# Recognition of a trigger factor domain by an antibody Fv

A loop tyrosine, close to a cluster of phenylalanines, distinguishes this site on the FKBP-type PPIase domain of trigger factor from Francisella tularensis subsp. novicida. All structures and binding outcomes described here came from computation rather than measurement.

Target sequence: DDKVTIDFVGKKDGEAFEGGTANDTDVIIGSGQMIPGFEDGIIGMKKGEQKTITVTFPQDYQNKDLAGAETTFDITVKKIQQAELP

Starting Fv: VH: EVQLVESGGGVVQPGRSLRLSCAASGFTFIDYAMHWVRQAPGKGPEWVAVITVYGSETHSADSVKGRFTISRDNSFNTLYLQMNSLGPEDTAVYYCARDNSDNGLSIYRGDMEFWGQGTLVTVSS VL: QSVLTQPPSVSGAPGQRVTISCTGSSSNIGRLLFIHWYQQLPGRAPKLLIFDDDKRPSGVPDRFSGSKSGTSASLAITGLQTEDEAYYYCQSIDKRSKIVVFGGGTKVTVL

This is the structural model for those sequences.
């Protein structure tokens, strides 16, 4: 449930793909808003840590260049904000 | 330049059907989740439906569930809203809006930076 | 039944600061997911003003800022200007049902 601020570069076949690169992007862990495997790949990372994760796009993804594709994401964690309860 | 142009609005009697279209240009349509949002006269926006980047995955508001169907034709860069069993409560300007998702990382995000100008649907006897 | 509650109106003189609250129901709307804010001028579609709680799209002045704590979010407008007179809506997603929810809106009046 934490909010994590990341930079990432997504690659398919060793090349960055359109829309796969972003900086200062916030992700809420457990939100279910990201493709399967992406949130799981960043669980446990610490502020400042860099990691390359492998994510396979679902077969039913509508962009056929990415559907079923094995990709990698080079991730840098910039900030971790713990979820606040009311 | 991102452009979204809605069409298909009009005046219809209660119980009838109407199909709205939204023509998209200026971006890679298939990479984005898309929404319909409506706004009744004098009211705030009310979200209607989303079609996600999975193509067949959709979600809709309880108020339209079972009556409205969102769909898309990626070959023609067009978003659709099929509206069945229309009632007076469905009278509104209907906007299509692009979810700020892109190219594979978010199924949909919920924030909508680009909106069309809207098309008016009036359900009146 | 997820609800985002906003005050119906706020007002301020030019140059002043105004804030608009947005409070989610106990059903987890807005608590663990992002809050977005829109400005709507008469006769226009809503314009995204703040996304992901506190981020501004390109072209939005830094006198607009957002924050979130728990199930409550706030939009602040500093240096209030006459063109800021508009309706402002918060928006989020219900985590469980995946439906999108808009707040009821706040009219900002510049005196």
């Amino acid at each position: 449930d934490d909010k994590v601020t990341i930079d990432f570069v997504g690659k398919k076949d060793g090349e960055a793909f359109e829309g796969g690169t972003a900086n200062d992007t916030d992700v809420i862990i457990g939100s279910g808003q990201m493709i399967p495997g992406f949130e799981d790949g960043i669980i446990g990372m610490k502020k400042g840590e860099q990691k390359t994760i492998t994510v396979t796009f679902p077969q039913d993804y509508q962009n056929k260049d990415l559907a079923g594709a094995e990709t990698t994401f080079d991730i840098t964690v910039k900030k971790i904000q713990q979820a606040e309860l009311p | 330049e991102v452009q979204l142009v809605e069409s298909g609005g009009g005046v219809v009697q209660p119980g009838r059907s109407l199909r709205l279209s939204c023509a998209a240009s200026g971006f890679t349509f298939i990479d984005y989740a898309m929404h319909w949002v409506r706004q009744a006269p004098g009211k705030g926006p009310e979200w209607v439906a989303v079609i996600t980047v999975y193509g067949s995955e959709t979600h809709s508001a309880d108020s339209v569930k079972g009556r409205f169907t969102i769909s898309r034709d990626n070959s023609f860069n067009t978003l659709y809203l099929q509206m069945n069993s229309l009632g007076p409560e469905d009278t509104a300007v209907y906007y299509c809006a692009r979810d700020n998702s892109d190219n594979g990382l978010s199924i949909y995000r919920g924030d909508m930076e680009f909106w069309g100008q809207g098309t008016l649907v009036t359900v009146s006897s | 039944q997820s609800v985002l509650t906003q005050p119906p109106s706020v007002s301020g003189a030019p140059g002043q600061r105004v804030t608009i609250s947005c409070t989610g129901s106990s059903s987890n709307i807005g608590r663990l997911l992002f809050i977005h804010w829109y400005q709507q001028l008469p006769g226009r579609a809503p314009k995204l003003l703040i996304f992901d709680d506190d981020k501004r799209p390109s072209g939005v002045p830094d006198r607009f800022s957002g924050s979130k704590s728990g199930t409550s979010a706030s939009l602040a407008i500093t240096g209030l200007q006459t063109e800021d007179e508009a309706y402002y809506y918060c928006q989020s997603i219900d985590k469980r049902s995946k439906i999108v929810v808009f707040g009821g809106g706040t009219k900002v009046t510049v005196l």

Numbering is sequential along each chain. H: and L: mark the antibody's heavy and light chains, and unprefixed residues belong to the target. Initially, CDR-H2 lay against Tyr61 and Gln62, CDR-H3 reached Phe8, Phe38 and Phe73, and the light chain met Asp1, Lys3 and Asp26. Each mutant was compared with its parent, the best design up to that point.

## 1. H:R109Y/L:L32N

H:R109Y/L:L32N was a poorer predicted binder. In the parent, H:Arg109 grazed Gln33 and L:Leu32 rested against Asp1. The mutant could not be placed reliably, so the lost charge and the lost hydrophobic side chain both remained possible causes.

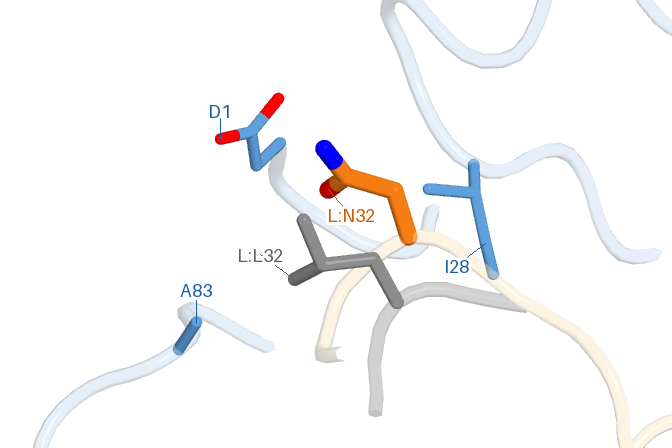
L:L32N near Asp1, Ile28 and Ala83, with the old side chain gray, the new one orange and target residues blue, as in all close-ups. Each close-up shows one of several predicted models, with close polar atoms joined by dashes; the text follows the consensus of the predictions, so the two can differ.

## 2. H:I107N/L:L32F

With H:I107N/L:L32F, computed binding went down sharply. H:Ile107 had covered Gln33, Met34 and Ile35 and shared a backbone hydrogen bond with Gln33. No dependable complex emerged. Polar asparagine may have suited that largely nonpolar patch badly, or phenylalanine may have crowded Asp1.

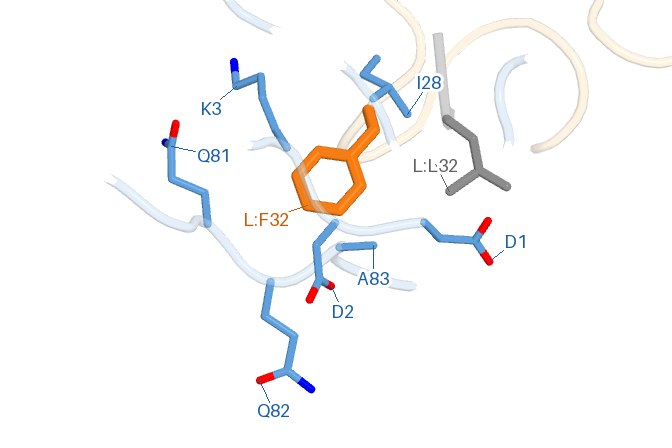
L:L32F overlaid on the parent's pose, near Asp1, Lys3 and Ile28.

## 3. H:L105I/L:F34L

H:L105I/L:F34L left predicted binding about the same. Like leucine, H:Ile105 touched Phe8, Phe38 and Phe73 and bonded to Ile35 backbone to backbone; it also reached Met34. L:Leu34 kept the phenylalanine's contacts with Lys3 and Ile28 but lost Asp26. Both sites apparently accepted similar hydrophobic groups, and the parent was retained.

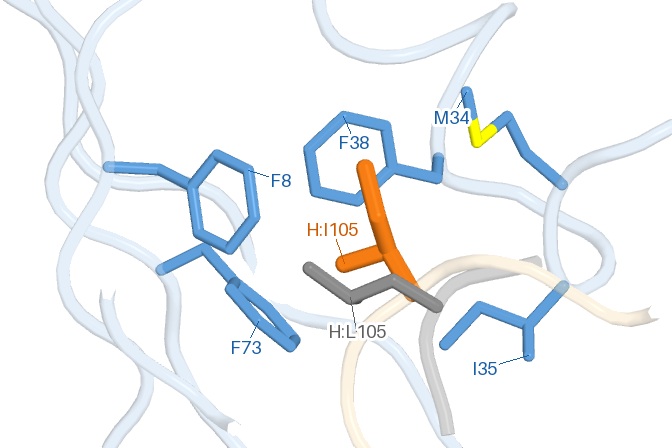
H:L105I among Phe8, Met34, Ile35, Phe38 and Phe73.

## 4. H:T52N/L:R31F

The pair H:T52N/L:R31F was computed to be strongly unfavorable. H:Thr52 had only brushed Gln62, and L:Arg31 the terminal Leu85 and Pro86. Such marginal contacts did not explain the loss, and the mutant's position was uncertain.

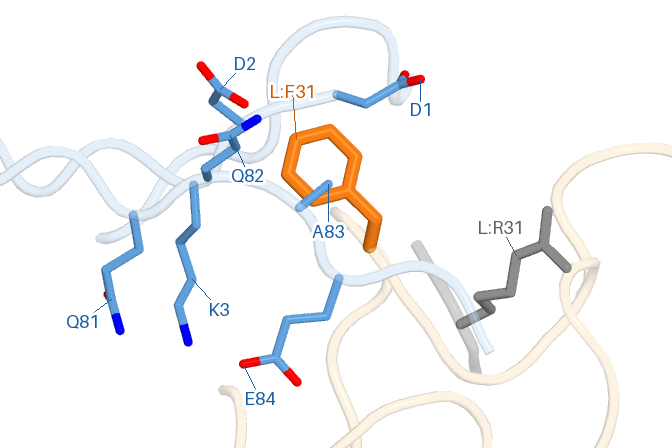
L:R31F overlaid on the parent's pose, near Asp1, Ala83 and Glu84.

## 5. H:V53Y/L:F34I

H:V53Y/L:F34I was expected to reduce affinity greatly. H:Val53 had sat against Tyr61, its backbone bonded to that of Gln62, while L:Phe34 covered Lys3, Asp26 and Ile28. No trustworthy model resulted. Tyrosine may have been too bulky, or β-branched isoleucine may have fitted where leucine had only with difficulty.

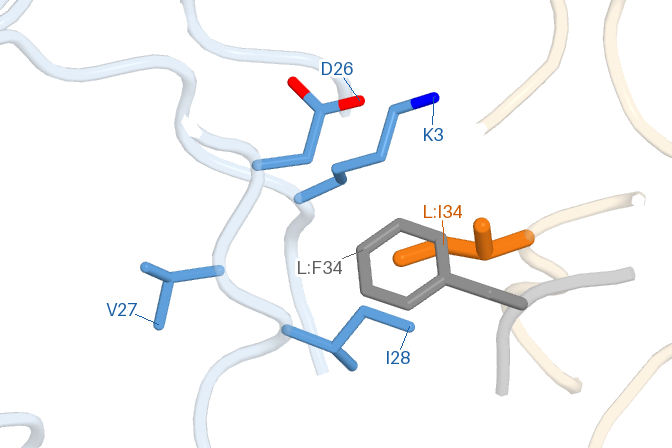
L:F34I beside Lys3, Asp26, Val27 and Ile28.

## 6. H:R109S/L:R31F

Computed binding fell steeply for H:R109S/L:R31F. Both arginines had been peripheral, near Gln33 and the C-terminus respectively, and the mutant had no well-defined placement. Removing positive charge might matter against this acidic target. L:R31F, shared with mutant 4, was a suspect but was never tested alone.

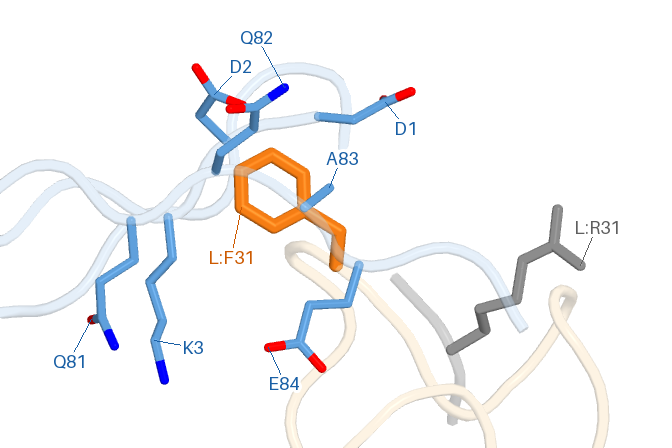
L:R31F superposed on the parent complex, near Asp1, Lys3 and Glu84.

## 7. H:L105I/H:S106G

H:L105I/H:S106G was a far poorer predicted binder. H:Leu105 had occupied the phenylalanine pocket, with H:Ser106 skimming Gln33 and Met34; the new contacts could not be established. Because mutant 3 had tolerated H:Ile105, suspicion fell on glycine, which may have loosened the loop.

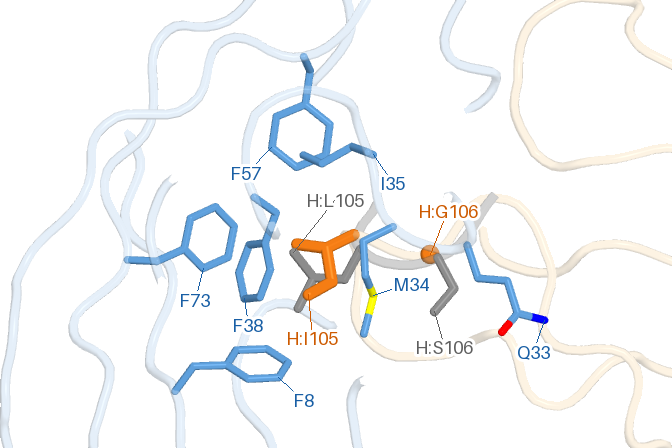
H:L105I/H:S106G near Phe8, Gln33, Met34 and Phe38.

## 8. H:I30W/H:R109K

For H:I30W/H:R109K, computed binding was essentially unchanged. H:Trp30 met Gln62 and Asn63 just as isoleucine had, suggesting spare room at this polar edge. H:Lys109 preserved the positive charge and formed a hydrogen bond with Gln33 involving backbone, where arginine had made glancing contact. The parent stayed.

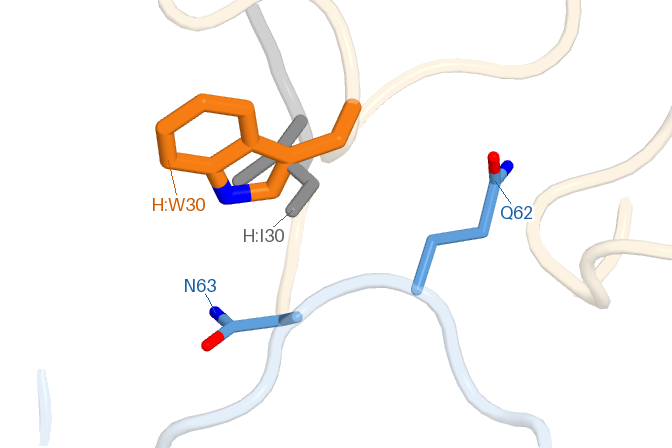
H:I30W beside Gln62 and Asn63.

## 9. H:V53L/H:D102N

H:V53L/H:D102N was a better predicted binder and became the parent. H:Leu53 kept valine's Tyr61 contact and backbone bond while extending onto Gln62. H:Asn102, like the aspartate, only grazed Gly19. H:Gly55 gained a hydrogen bond to Gln62, although H:Tyr54 lost contact with Tyr61 and H:Ile107 lost its packing against Gln33. Either leucine's longer reach or one less negative charge could have helped.

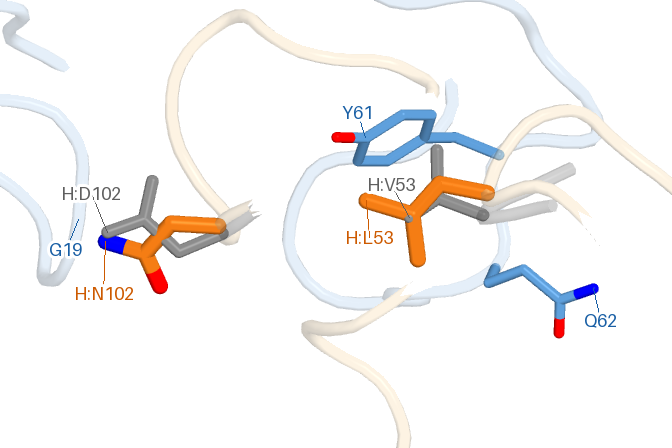
H:V53L/H:D102N with Gly19, Tyr61 and Gln62.

## 10. H:L105Y/H:R109L

Combining H:L105Y/H:R109L was computed to be highly unfavorable. In the new parent, H:Leu105 nestled among Phe8, Met34, Ile35, Phe38 and Phe73, and H:Arg109 hydrogen-bonded with Gln33. The mutant's binding mode was unresolved. A large, hydroxyl-bearing ring may have overfilled the pocket, although a positive charge was also lost.

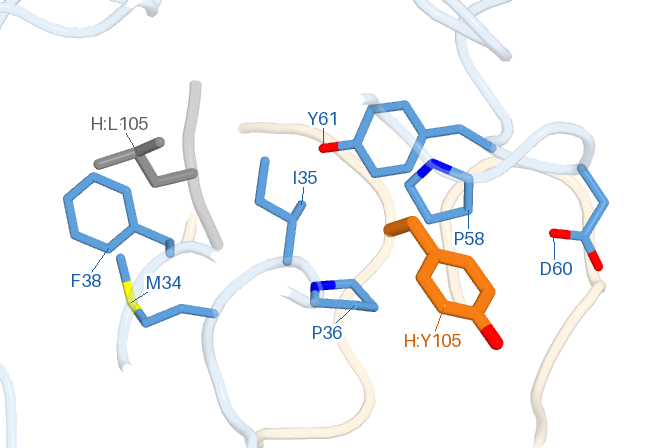
H:L105Y overlaid on the parent's pose, near Met34, Ile35, Phe38 and Tyr61.

## 11. H:I107W/L:I93K

A large reduction in affinity was expected from H:I107W/L:I93K. H:Ile107 had lain on Met34 and Ile35, and L:Ile93 had just reached Gln33. No credible arrangement was found. Tryptophan might have disrupted the backbone pairing with Gln33, or lysine might have placed a charge awkwardly nearby.

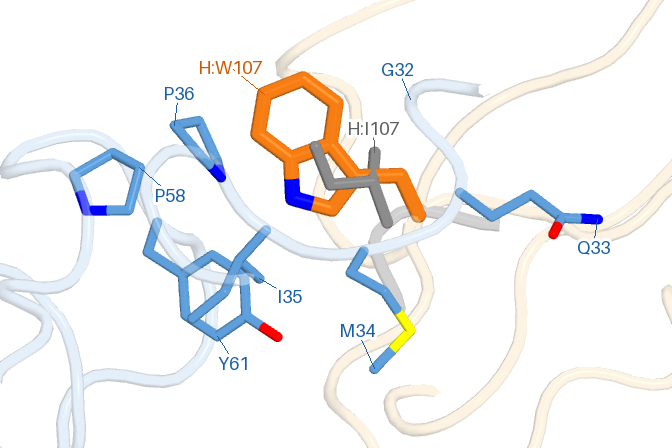
H:I107W near Gln33, Met34, Ile35 and Pro36.

## 12. H:L53Y/L:K55T

H:L53Y/L:K55T sent computed binding far down, and the complex could not be modelled with confidence. Threonine could not reproduce the salt bridge from L:Lys55 to Asp26. Tyrosine at H:53 had also featured in mutant 5, suggesting that the space by Tyr61 and Gln62 admitted leucine but not a ring.

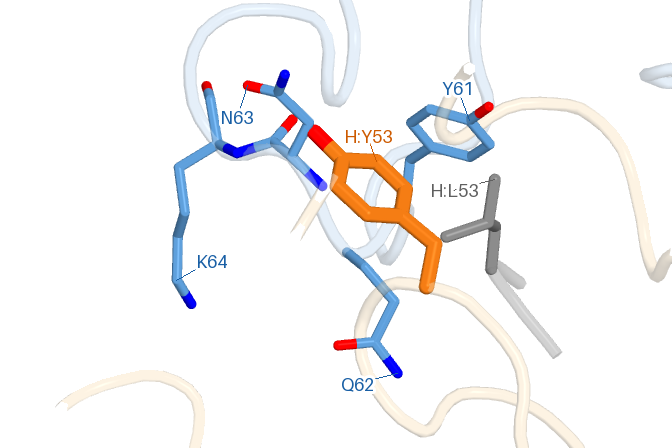
H:L53Y overlaid on the parent's pose, beside Tyr61, Gln62, Asn63 and Lys64.

## 13. H:L105Y/H:S106G

The mutant H:L105Y/H:S106G was a much poorer predicted binder. It replaced the pocket leucine and a serine lightly touching Gln33, Met34 and Tyr61, and gave no reliable structure. Each change had appeared in an earlier steep decline, so crowding and loop flexibility both remained plausible.

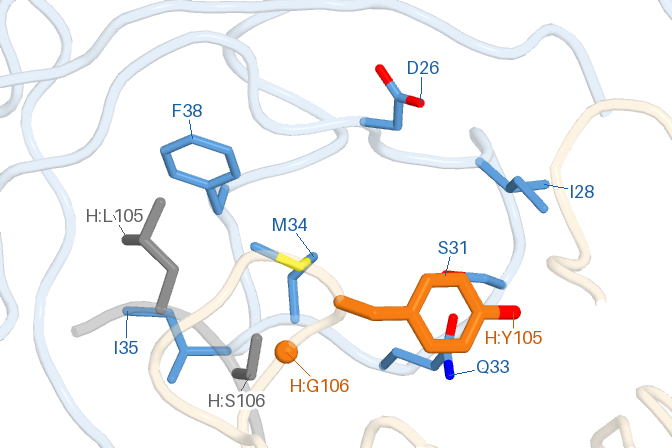
H:L105Y/H:S106G overlaid on the parent's pose, near Gln33, Met34, Ile35 and Phe38.

## 14. H:G104R/L:K98R

H:G104R/L:K98R was computed to be unfavorable. H:Arg104 kept glycine's backbone bond to Gly19 and added a salt bridge with Glu18 and contact with Leu66. L:Arg98 bonded to the Gly32 backbone, which lysine had merely approached. However, L:Asp53 lost its salt bridge to Lys3, and L:Leu33 left Ile28 and Gln33. Those losses may have outweighed the gains.

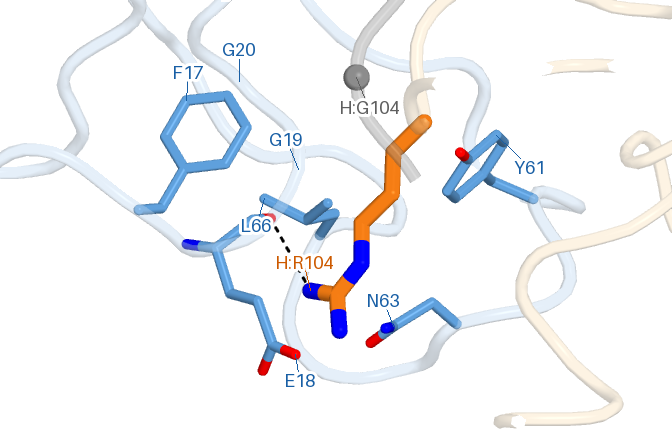
H:G104R near Glu18, Gly19, Tyr61 and Leu66.

## 15. H:Y108F/L:F34L

H:Y108F/L:F34L was expected to enhance affinity, and both changes were carried forward. Where tyrosine had hardly met Gln33, H:Phe108 lay against it and made a hydrogen bond involving backbone. L:Leu34 preserved the contacts with Lys3, Asp26 and Ile28. H:Asn103 gained contacts with Phe17 and Leu66 and a hydrogen bond to Tyr61. Shedding the hydroxyl may have let CDR-H3 settle closer, but neither change was isolated.

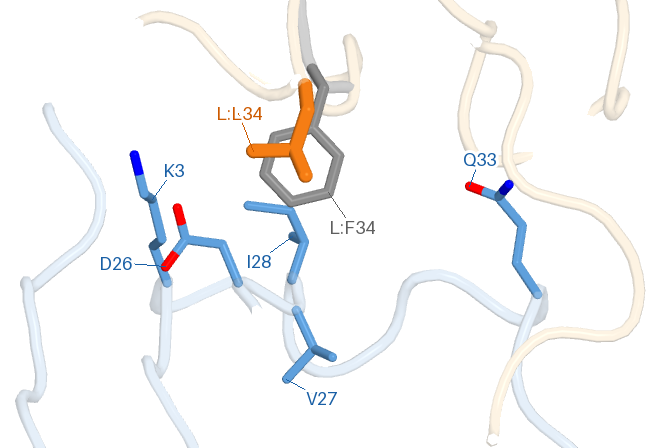
L:F34L beside Lys3, Asp26, Ile28 and Gln33.

## 16. H:G55E/H:L105A

With H:G55E/H:L105A, computed binding went up greatly, and both changes were kept. H:Glu55 retained glycine's backbone bond with Asp60, traded its Gln62 hydrogen bond for packing against Asp60 and Gln62, and formed a salt bridge with Lys64. H:Ala105 still touched Phe8 and Phe38 but gave up Met34 and Phe73, and the backbone bond to Ile35 passed to H:Gly104. The new ion pair offered one explanation, though alanine may also have eased the loop's fit.

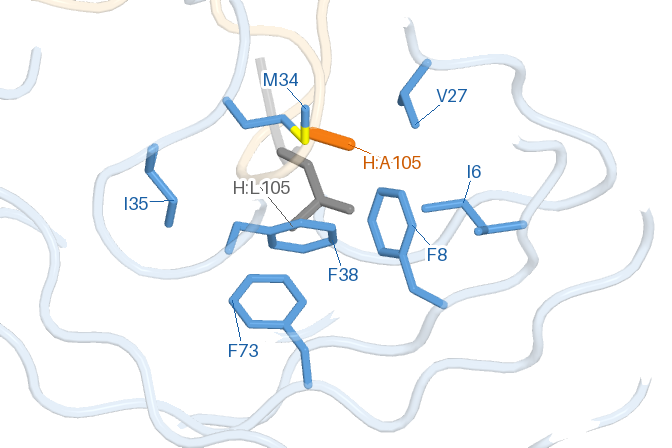
H:L105A among Phe8, Met34, Ile35, Phe38 and Phe73.

## The resulting design

Mutant 16 was the best overall, a far better predicted binder than the start, with a confidently modelled interface. It carried H:V53L/H:G55E/H:D102N/H:L105A/H:Y108F/L:F34L.

Final Fv: VH: EVQLVESGGGVVQPGRSLRLSCAASGFTFIDYAMHWVRQAPGKGPEWVAVITLYESETHSADSVKGRFTISRDNSFNTLYLQMNSLGPEDTAVYYCARDNSNNGASIFRGDMEFWGQGTLVTVSS VL: QSVLTQPPSVSGAPGQRVTISCTGSSSNIGRLLLIHWYQQLPGRAPKLLIFDDDKRPSGVPDRFSGSKSGTSASLAITGLQTEDEAYYYCQSIDKRSKIVVFGGGTKVTVL

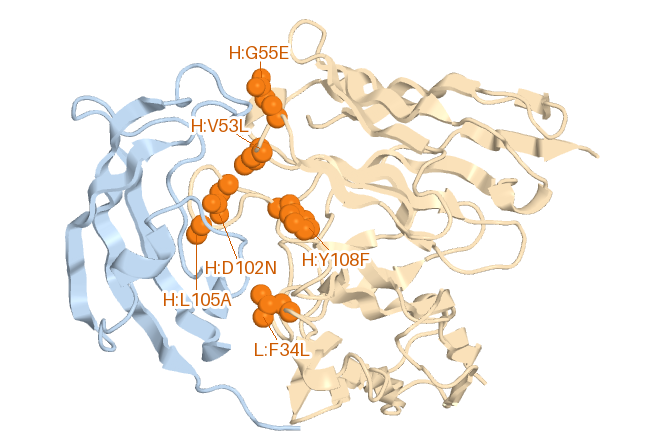
The final complex, with the target pale blue, the binder pale orange and side chains differing from the start as orange spheres.

## What the target wants

Along the Asp60–Lys64 loop, the predictions favored leucine at H:53 against Tyr61 and glutamate at H:55 facing Lys64. In CDR-H3 they favored asparagine at H:103 by Tyr61, glycine at H:104, and isoleucine at H:107 and phenylalanine at H:108 along Gln33. The phenylalanine pocket accepted aliphatic residues at H:105 and did not need to be filled, since the best design used alanine.

On the light chain, the favored designs placed leucine or phenylalanine at L:34 over Ile28 and kept complementary charges: L:Asp53 with Lys3, L:Lys55 with Asp26, and L:Lys95 with Asp1.

The predictions disfavored mutants with tyrosine at H:53 or H:105, glycine at H:106, asparagine or tryptophan at H:107, an uncharged residue at H:109, or phenylalanine at L:31. Because every change was tested in a pair, these preferences remain inferences.